# Mutating a helical minibinder against a Bacillota methyltransferase domain

The target was a methyltransferase small domain-containing protein from Bacillota, possibly just one domain of the full protein.

Target sequence: MNHYYTDNVDLISQKKQIEFYYRNHSISFITDHGVFSKDRVDYGSHVLLEAIEINDEKSLLDIGCGYGAMGISLKKAYPSLYVEMIDINNRALSLAQENIRLNHLNNIISYNSYCLEEVKNSFDIIISNPPIRAGKQVVGKIIKDSYDHLNNQGKLVIVIQKKQGAPSAKRLMEETYGFCEILKRDKGYYILCSQR

The starting design was an 80-residue minibinder that met the target with two helices.

Starting sequence: SSEEDEEEERILQRIARELQEERRFVSRVADIVEEAIDRSGGGDPELKAALKALDEELKALRKVLRITNRRIRELRRRAR

Predicted structure:
Amino acid sequence: MNHYYTDNVDLISQKKQIEFYYRNHSISFITDHGVFSKDRVDYGSHVLLEAIEINDEKSLLDIGCGYGAMGISLKKAYPSLYVEMIDINNRALSLAQENIRLNHLNNIISYNSYCLEEVKNSFDIIISNPPIRAGKQVVGKIIKDSYDHLNNQGKLVIVIQKKQGAPSAKRLMEETYGFCEILKRDKGYYILCSQR
Amino acid sequence: SSEEDEEEERILQRIARELQEERRFVSRVADIVEEAIDRSGGGDPELKAALKALDEELKALRKVLRITNRRIRELRRRAR
Repeated sequence: MNHYYTDNVDLISQKKQIEFYYRNHSISFITDHGVFSKDRVDYGSHVLLEAIEINDEKSLLDIGCGYGAMGISLKKAYPSLYVEMIDINNRALSLAQENIRLNHLNNIISYNSYCLEEVKNSFDIIISNPPIRAGKQVVGKIIKDSYDHLNNQGKLVIVIQKKQGAPSAKRLMEETYGFCEILKRDKGYYILCSQR
Repeated sequence: SSEEDEEEERILQRIARELQEERRFVSRVADIVEEAIDRSGGGDPELKAALKALDEELKALRKVLRITNRRIRELRRRAR
């Protein structure tokens, strides 16, 4: 079909390279105006990355990875980590795959999944910065389904704005995992953490 | 010695349990203070200062837990 999706071509196809510094590592990302923030890593992702602690964890899942800001940053800072990155948006995944190559990373993959439906492995840590448009149903599904994809004592870490449902997400995490704490509050962004 | 390491691990495990209990308690208190802030219209500076202090306490507790757990893992690796 030749529908004129091209009436948005300049907004959709404006790839740019940005630089990000994380825990003494320089990371390059190719982004796209039609999909993501163009000038820097999203602030919610930044807050999560500053709050997260990687100690003995060996495997990580990034849900709703976008162009790979969080999953790639963590892989770069912790090279022994095995990383899977998932998103429903194939344009986002194309950028994530390009960014894996751009940063010369191994033992990191990306693939299409709605929430965790295509996920077959279990992980020591699961992270997500779900987009506001995902809505409470999707956030709830991520919270509930992550439980069975966490290894023993594995952690779910998500970033949600207080005004965009962080309190209700926290209650659901408490119900699902037995405990949920706020690792960091920063400009209305809450970093929520539960452990299996 | 192996006996010294086993005793140190037991002590560290007790410390970790006490710190986990305190972390959970302080987290619940922070939740209550935040609810009070919300009920007061979001602007009470004393309650905001209290919440900030509780968040700093939680950060410190997580740091001590991290150090404690790292040492426990080191002792377990030596015991194989």

All structures and binding effects here were computed, and would need experiments to confirm them.

The site ran across target strands bearing Q153, E181, L183, R185 and Y190. Around them lay K170, on a helix, and loops bearing E53, N55, D56, K162 and F179. Each mutant was compared with its parent, the best design up to that point.

## E34F

Binder E34, on helix 1, formed salt bridges with target K162 and R185, and both hydrogen-bonded to and lay against target Y190. With E34F in place, the binder was predicted to outbind the starting design, and it became the parent.

F34 rested on R185 and Y190. A ring can cover the flat guanidinium and aliphatic stem of an arginine, which may have been worth more than the lost salt bridges. The neighbours shifted too: binder D31 picked up R185, and target E53 traded binder R66 for R62 as its partner.

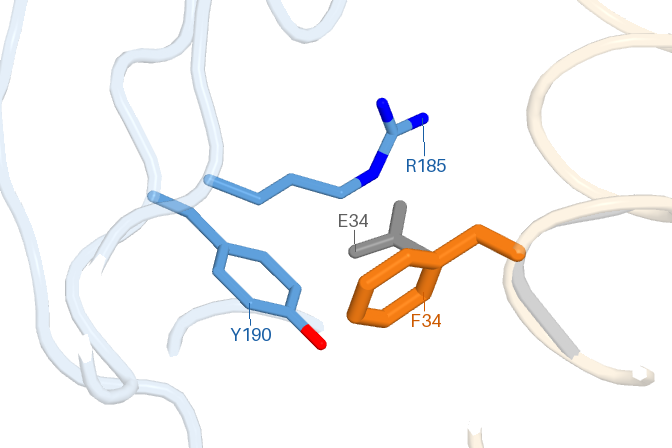
E34F beside target R185 and Y190, with the old binder laid onto the new pose; the old side chain is gray, the new one orange and the target's residues blue. Only one of the repeated predictions is pictured each time, with dashes for its possible hydrogen bonds; the text counts only contacts that most of the models share.

## D55L

Binder D55, on helix 2, only grazed target R185 in the parent. The predicted effect of D55L was much weaker binding, and the mutation was dropped.

The mutant could not be placed on the target with any confidence. So faint a contact hardly explained this, though the aspartate may have helped balance the charge of R185 from a distance.

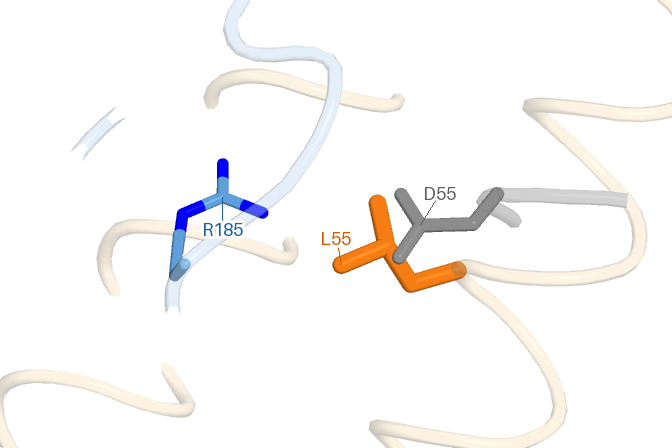
D55L near target R185, with the mutant laid onto the parent's pose.

## N69W

Binder N69, farther along helix 2, lay against target Q153 and hydrogen-bonded to it. In the models, N69W outperformed the parent, so it was carried forward with E34F.

W69 still leaned on Q153, without the hydrogen bond, and binder R73 lost its own bond to that glutamine. The broad indole probably buried enough surface to outweigh both.

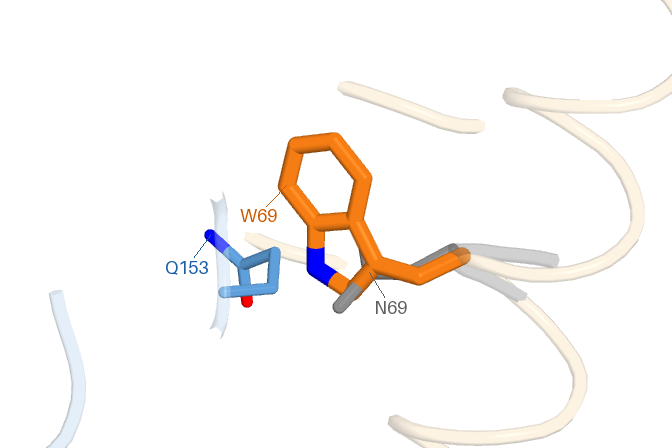
N69W beside target Q153.

## R70K

Binder R70, on helix 2, made a salt bridge with target D56. When R70K was introduced, predicted binding stayed about the same, and the arginine was retained.

K70 made the same bridge, although binder R73 lost its link to D56. Either positive side chain seemed to serve.

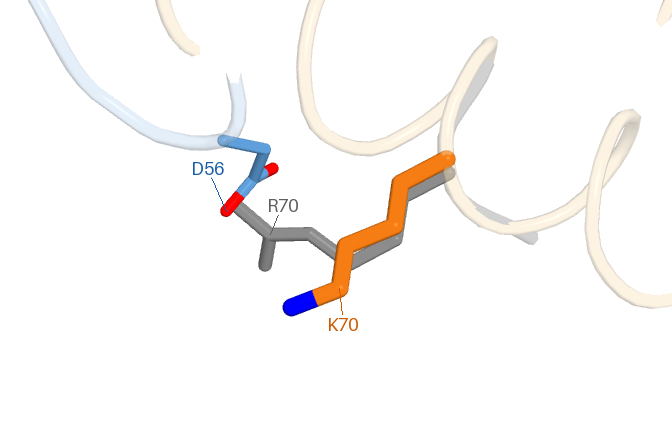
R70K beside target D56.

## R23V

Binder R23, on helix 1, lay on target F179, formed a salt bridge with E181 and hydrogen-bonded to Q195. For R23V, computed affinity fell far below the parent's, and R23 stayed.

No reliable binding pose emerged. Valine is short, uncharged and a poor helix former, so it presumably could replace none of the arginine's roles.

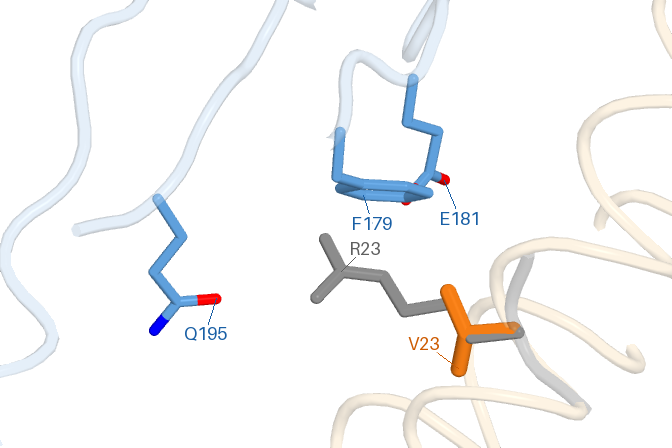
R23V near target F179, E181 and Q195, with the mutant laid onto the parent's pose.

## W69T

Binder W69 rested against target Q153. Carrying W69T, the binder was expected to bind less well than the parent, which kept its tryptophan.

T69 scarcely reached Q153, and binder L58 came away from target E181. With asparagine and threonine both behind tryptophan, a large contact surface looked more useful here than a small polar group.

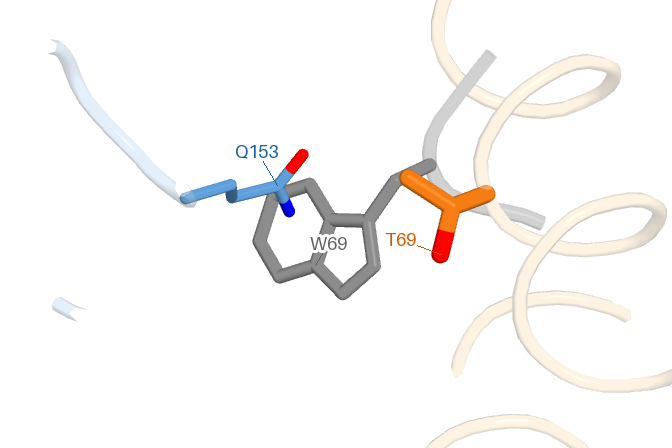
W69T beside target Q153.

## F34Y

Binder F34 lay against target R185 and Y190. With F34Y in place, the binder appeared to match the parent in predicted binding, and phenylalanine was kept.

Y34 held on to R185 but not Y190, and its hydroxyl found no partner on the target. The ring against the arginine was probably the contact that counted.

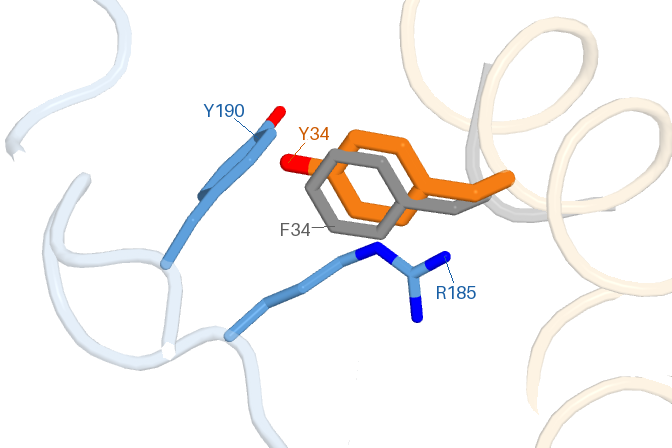
F34Y with target R185 and Y190.

## R24Y

Binder R24, on helix 1, sat against target F179. The modelled effect of R24Y was weaker binding, so it was not adopted.

Y24 also sat against F179, leaving the loss unexplained by the contacts. An arginine can make a cation–π interaction with a phenyl ring, and that may have been what tyrosine lacked.

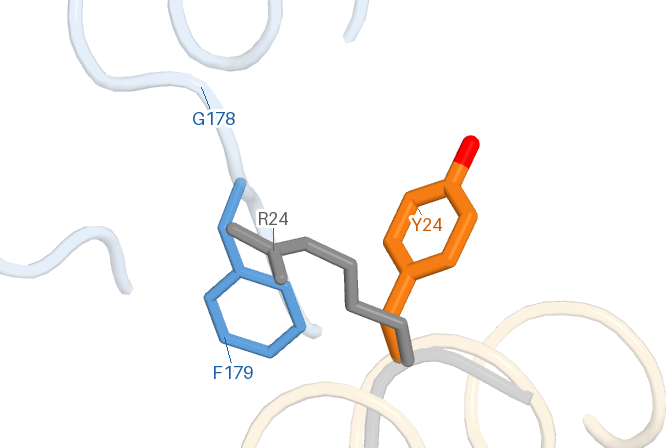
R24Y with target G178 and F179.

## R66K

Binder R66, on helix 2, leaned on target N55, in the loop that also carried E53 and D56. R66K underperformed the parent in the calculations and was set aside.

K66 kept the contact and even added a hydrogen bond to N55. The contacts gave no reason for the decline, although an exposed hydrogen bond often gains little over one made with water.

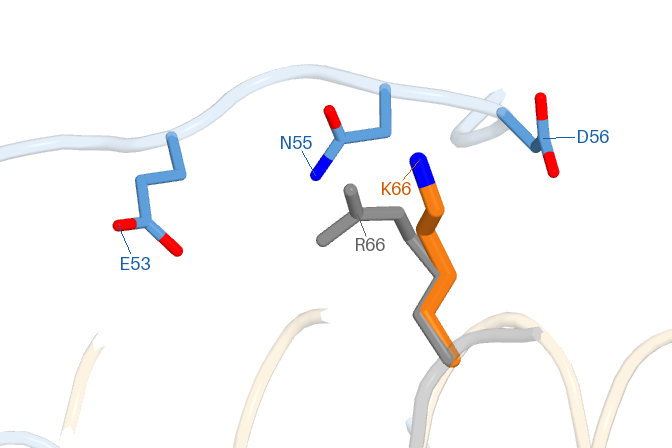
R66K with target E53, N55 and D56.

## R62E

Binder R62, on helix 2, bridged target E53 and E181 and lay across L183. Once R62E was introduced, binding was predicted to weaken sharply, and the parent stood.

The models settled on no convincing complex. The charge reversal would have removed both salt bridges and put a carboxylate between two others, where repulsion was likely.

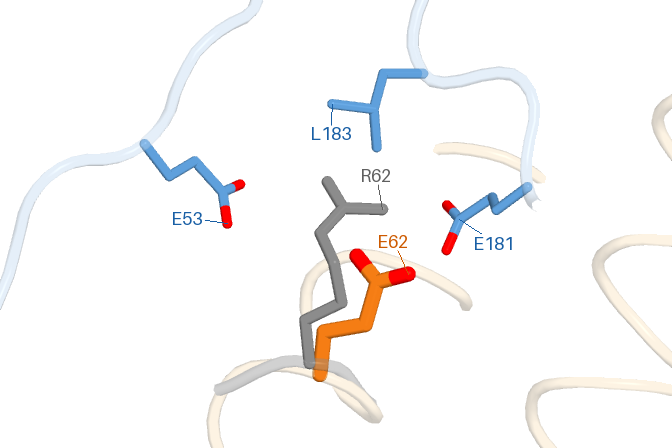
R62E near target E53, E181 and L183, with the mutant laid onto the parent's pose.

## F34W

Binder F34 still touched target R185 and Y190. The estimated affinity of F34W showed no real departure from the parent's, so F34 remained.

Like tyrosine, W34 lay on R185 and lost Y190. All three aromatics fared alike, suggesting that the position wanted a ring but cared little about its size.

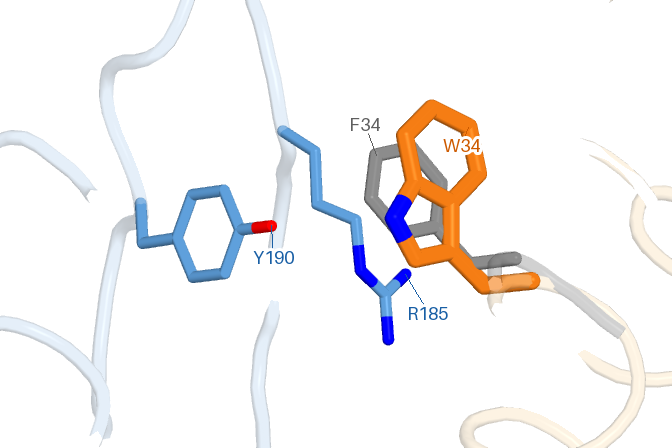
F34W with target R185 and Y190.

## S27G

Binder S27, on helix 1, brushed target F179, C180 and E181. Carrying S27G, the binder was predicted to bind worse than the parent, and serine was retained.

G27 made no persistent contact, and binder L58 lost touch with E181. Glycine may have left a small gap, loosened the helix, or both.

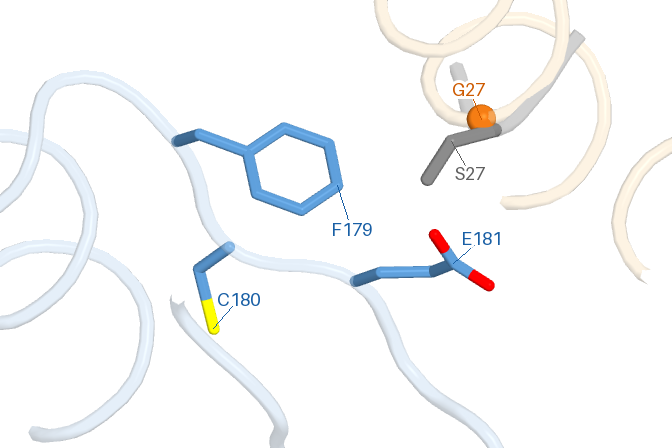
S27G with target F179, C180 and E181.

## Q20M

Binder Q20, on helix 1, made only glancing contact with target F179. With Q20M in place, modelled binding was level with the parent's, and the mutation was not kept.

M20 did settle onto F179. That ring already had binder R23 and R24 against it, so further cover may have added little.

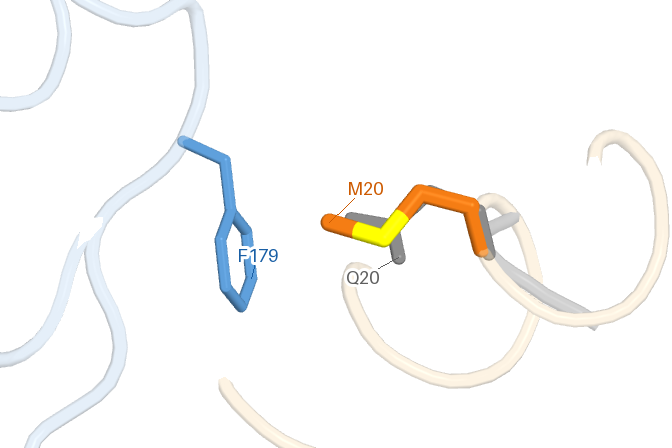
Q20M beside target F179.

## R66A

Binder R66 lay against target N55 and made no salt bridge in the parent. The computed effect of R66A was stronger binding, and it joined E34F and N69W in the new parent.

A66 still touched N55, while binder R70 now pressed against target D56 as well as pairing with its charge. Since lysine had done worse than arginine and alanine better, a long, flexible cation seemed unnecessary here. A small, helix-favoring residue may have let the helix sit closer to the loop.

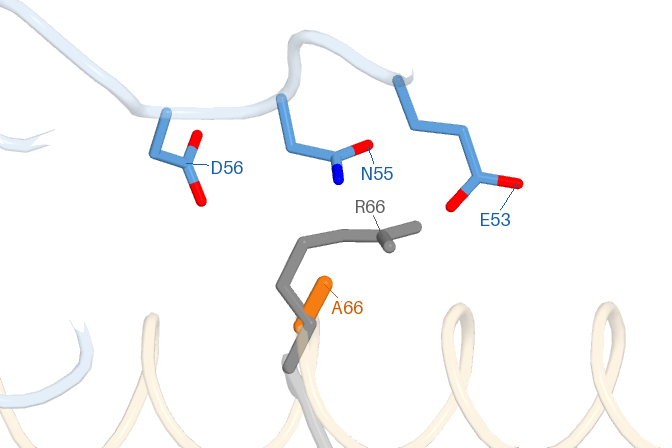
R66A with target E53, N55 and D56.

## D55L with W69 and A66 present

Binder D55 remained at the fringe of target R185. In this background, D55L was predicted to underperform the parent by a wide margin, and it was discarded.

Again there was no trustworthy pose. The repeat strengthened the case for aspartate over leucine, though the contacts still did not account for it.

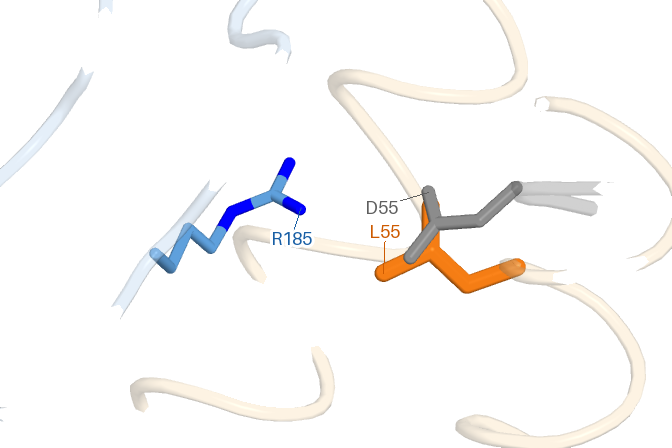
D55L near target R185, with the mutant laid onto the parent's pose.

## What the target wanted

The best design was E34F/R66A/N69W. It was predicted to bind far better than the starting design, and its interface was modelled with confidence.

Final sequence: SSEEDEEEERILQRIARELQEERRFVSRVADIVFEAIDRSGGGDPELKAALKALDEELKALRKVLAITWRRIRELRRRAR

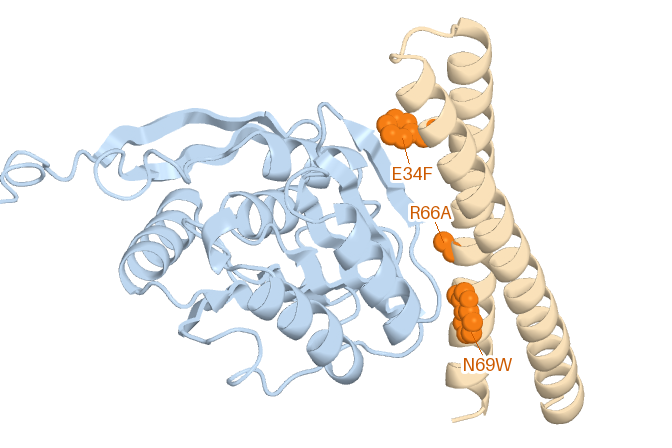
The final complex, with the target in pale blue, the binder in pale orange and the side chains that differ from the start as orange spheres.

The predictions favored a charged core built on two binder arginines: R23, reaching target F179, E181 and Q195, and R62, spanning target E53 and E181. They also strongly favored D55 near target R185. Around these, binder D31 paired with target K170 and R185, D38 with K162, and R73 with D56, though these binder positions were never mutated.

Beyond that core, the models preferred an aromatic at binder position 34 over target R185, tryptophan at 69 over target Q153, and alanine at 66 against target N55. Arginine and lysine served equally at 70, facing target D56, and methionine at 20 brought no gain.

The changes to avoid, by these predictions, were above all valine at 23, leucine at 55 and glutamate at 62, followed by tyrosine at 24, glycine at 27, lysine at 66 and threonine at 69.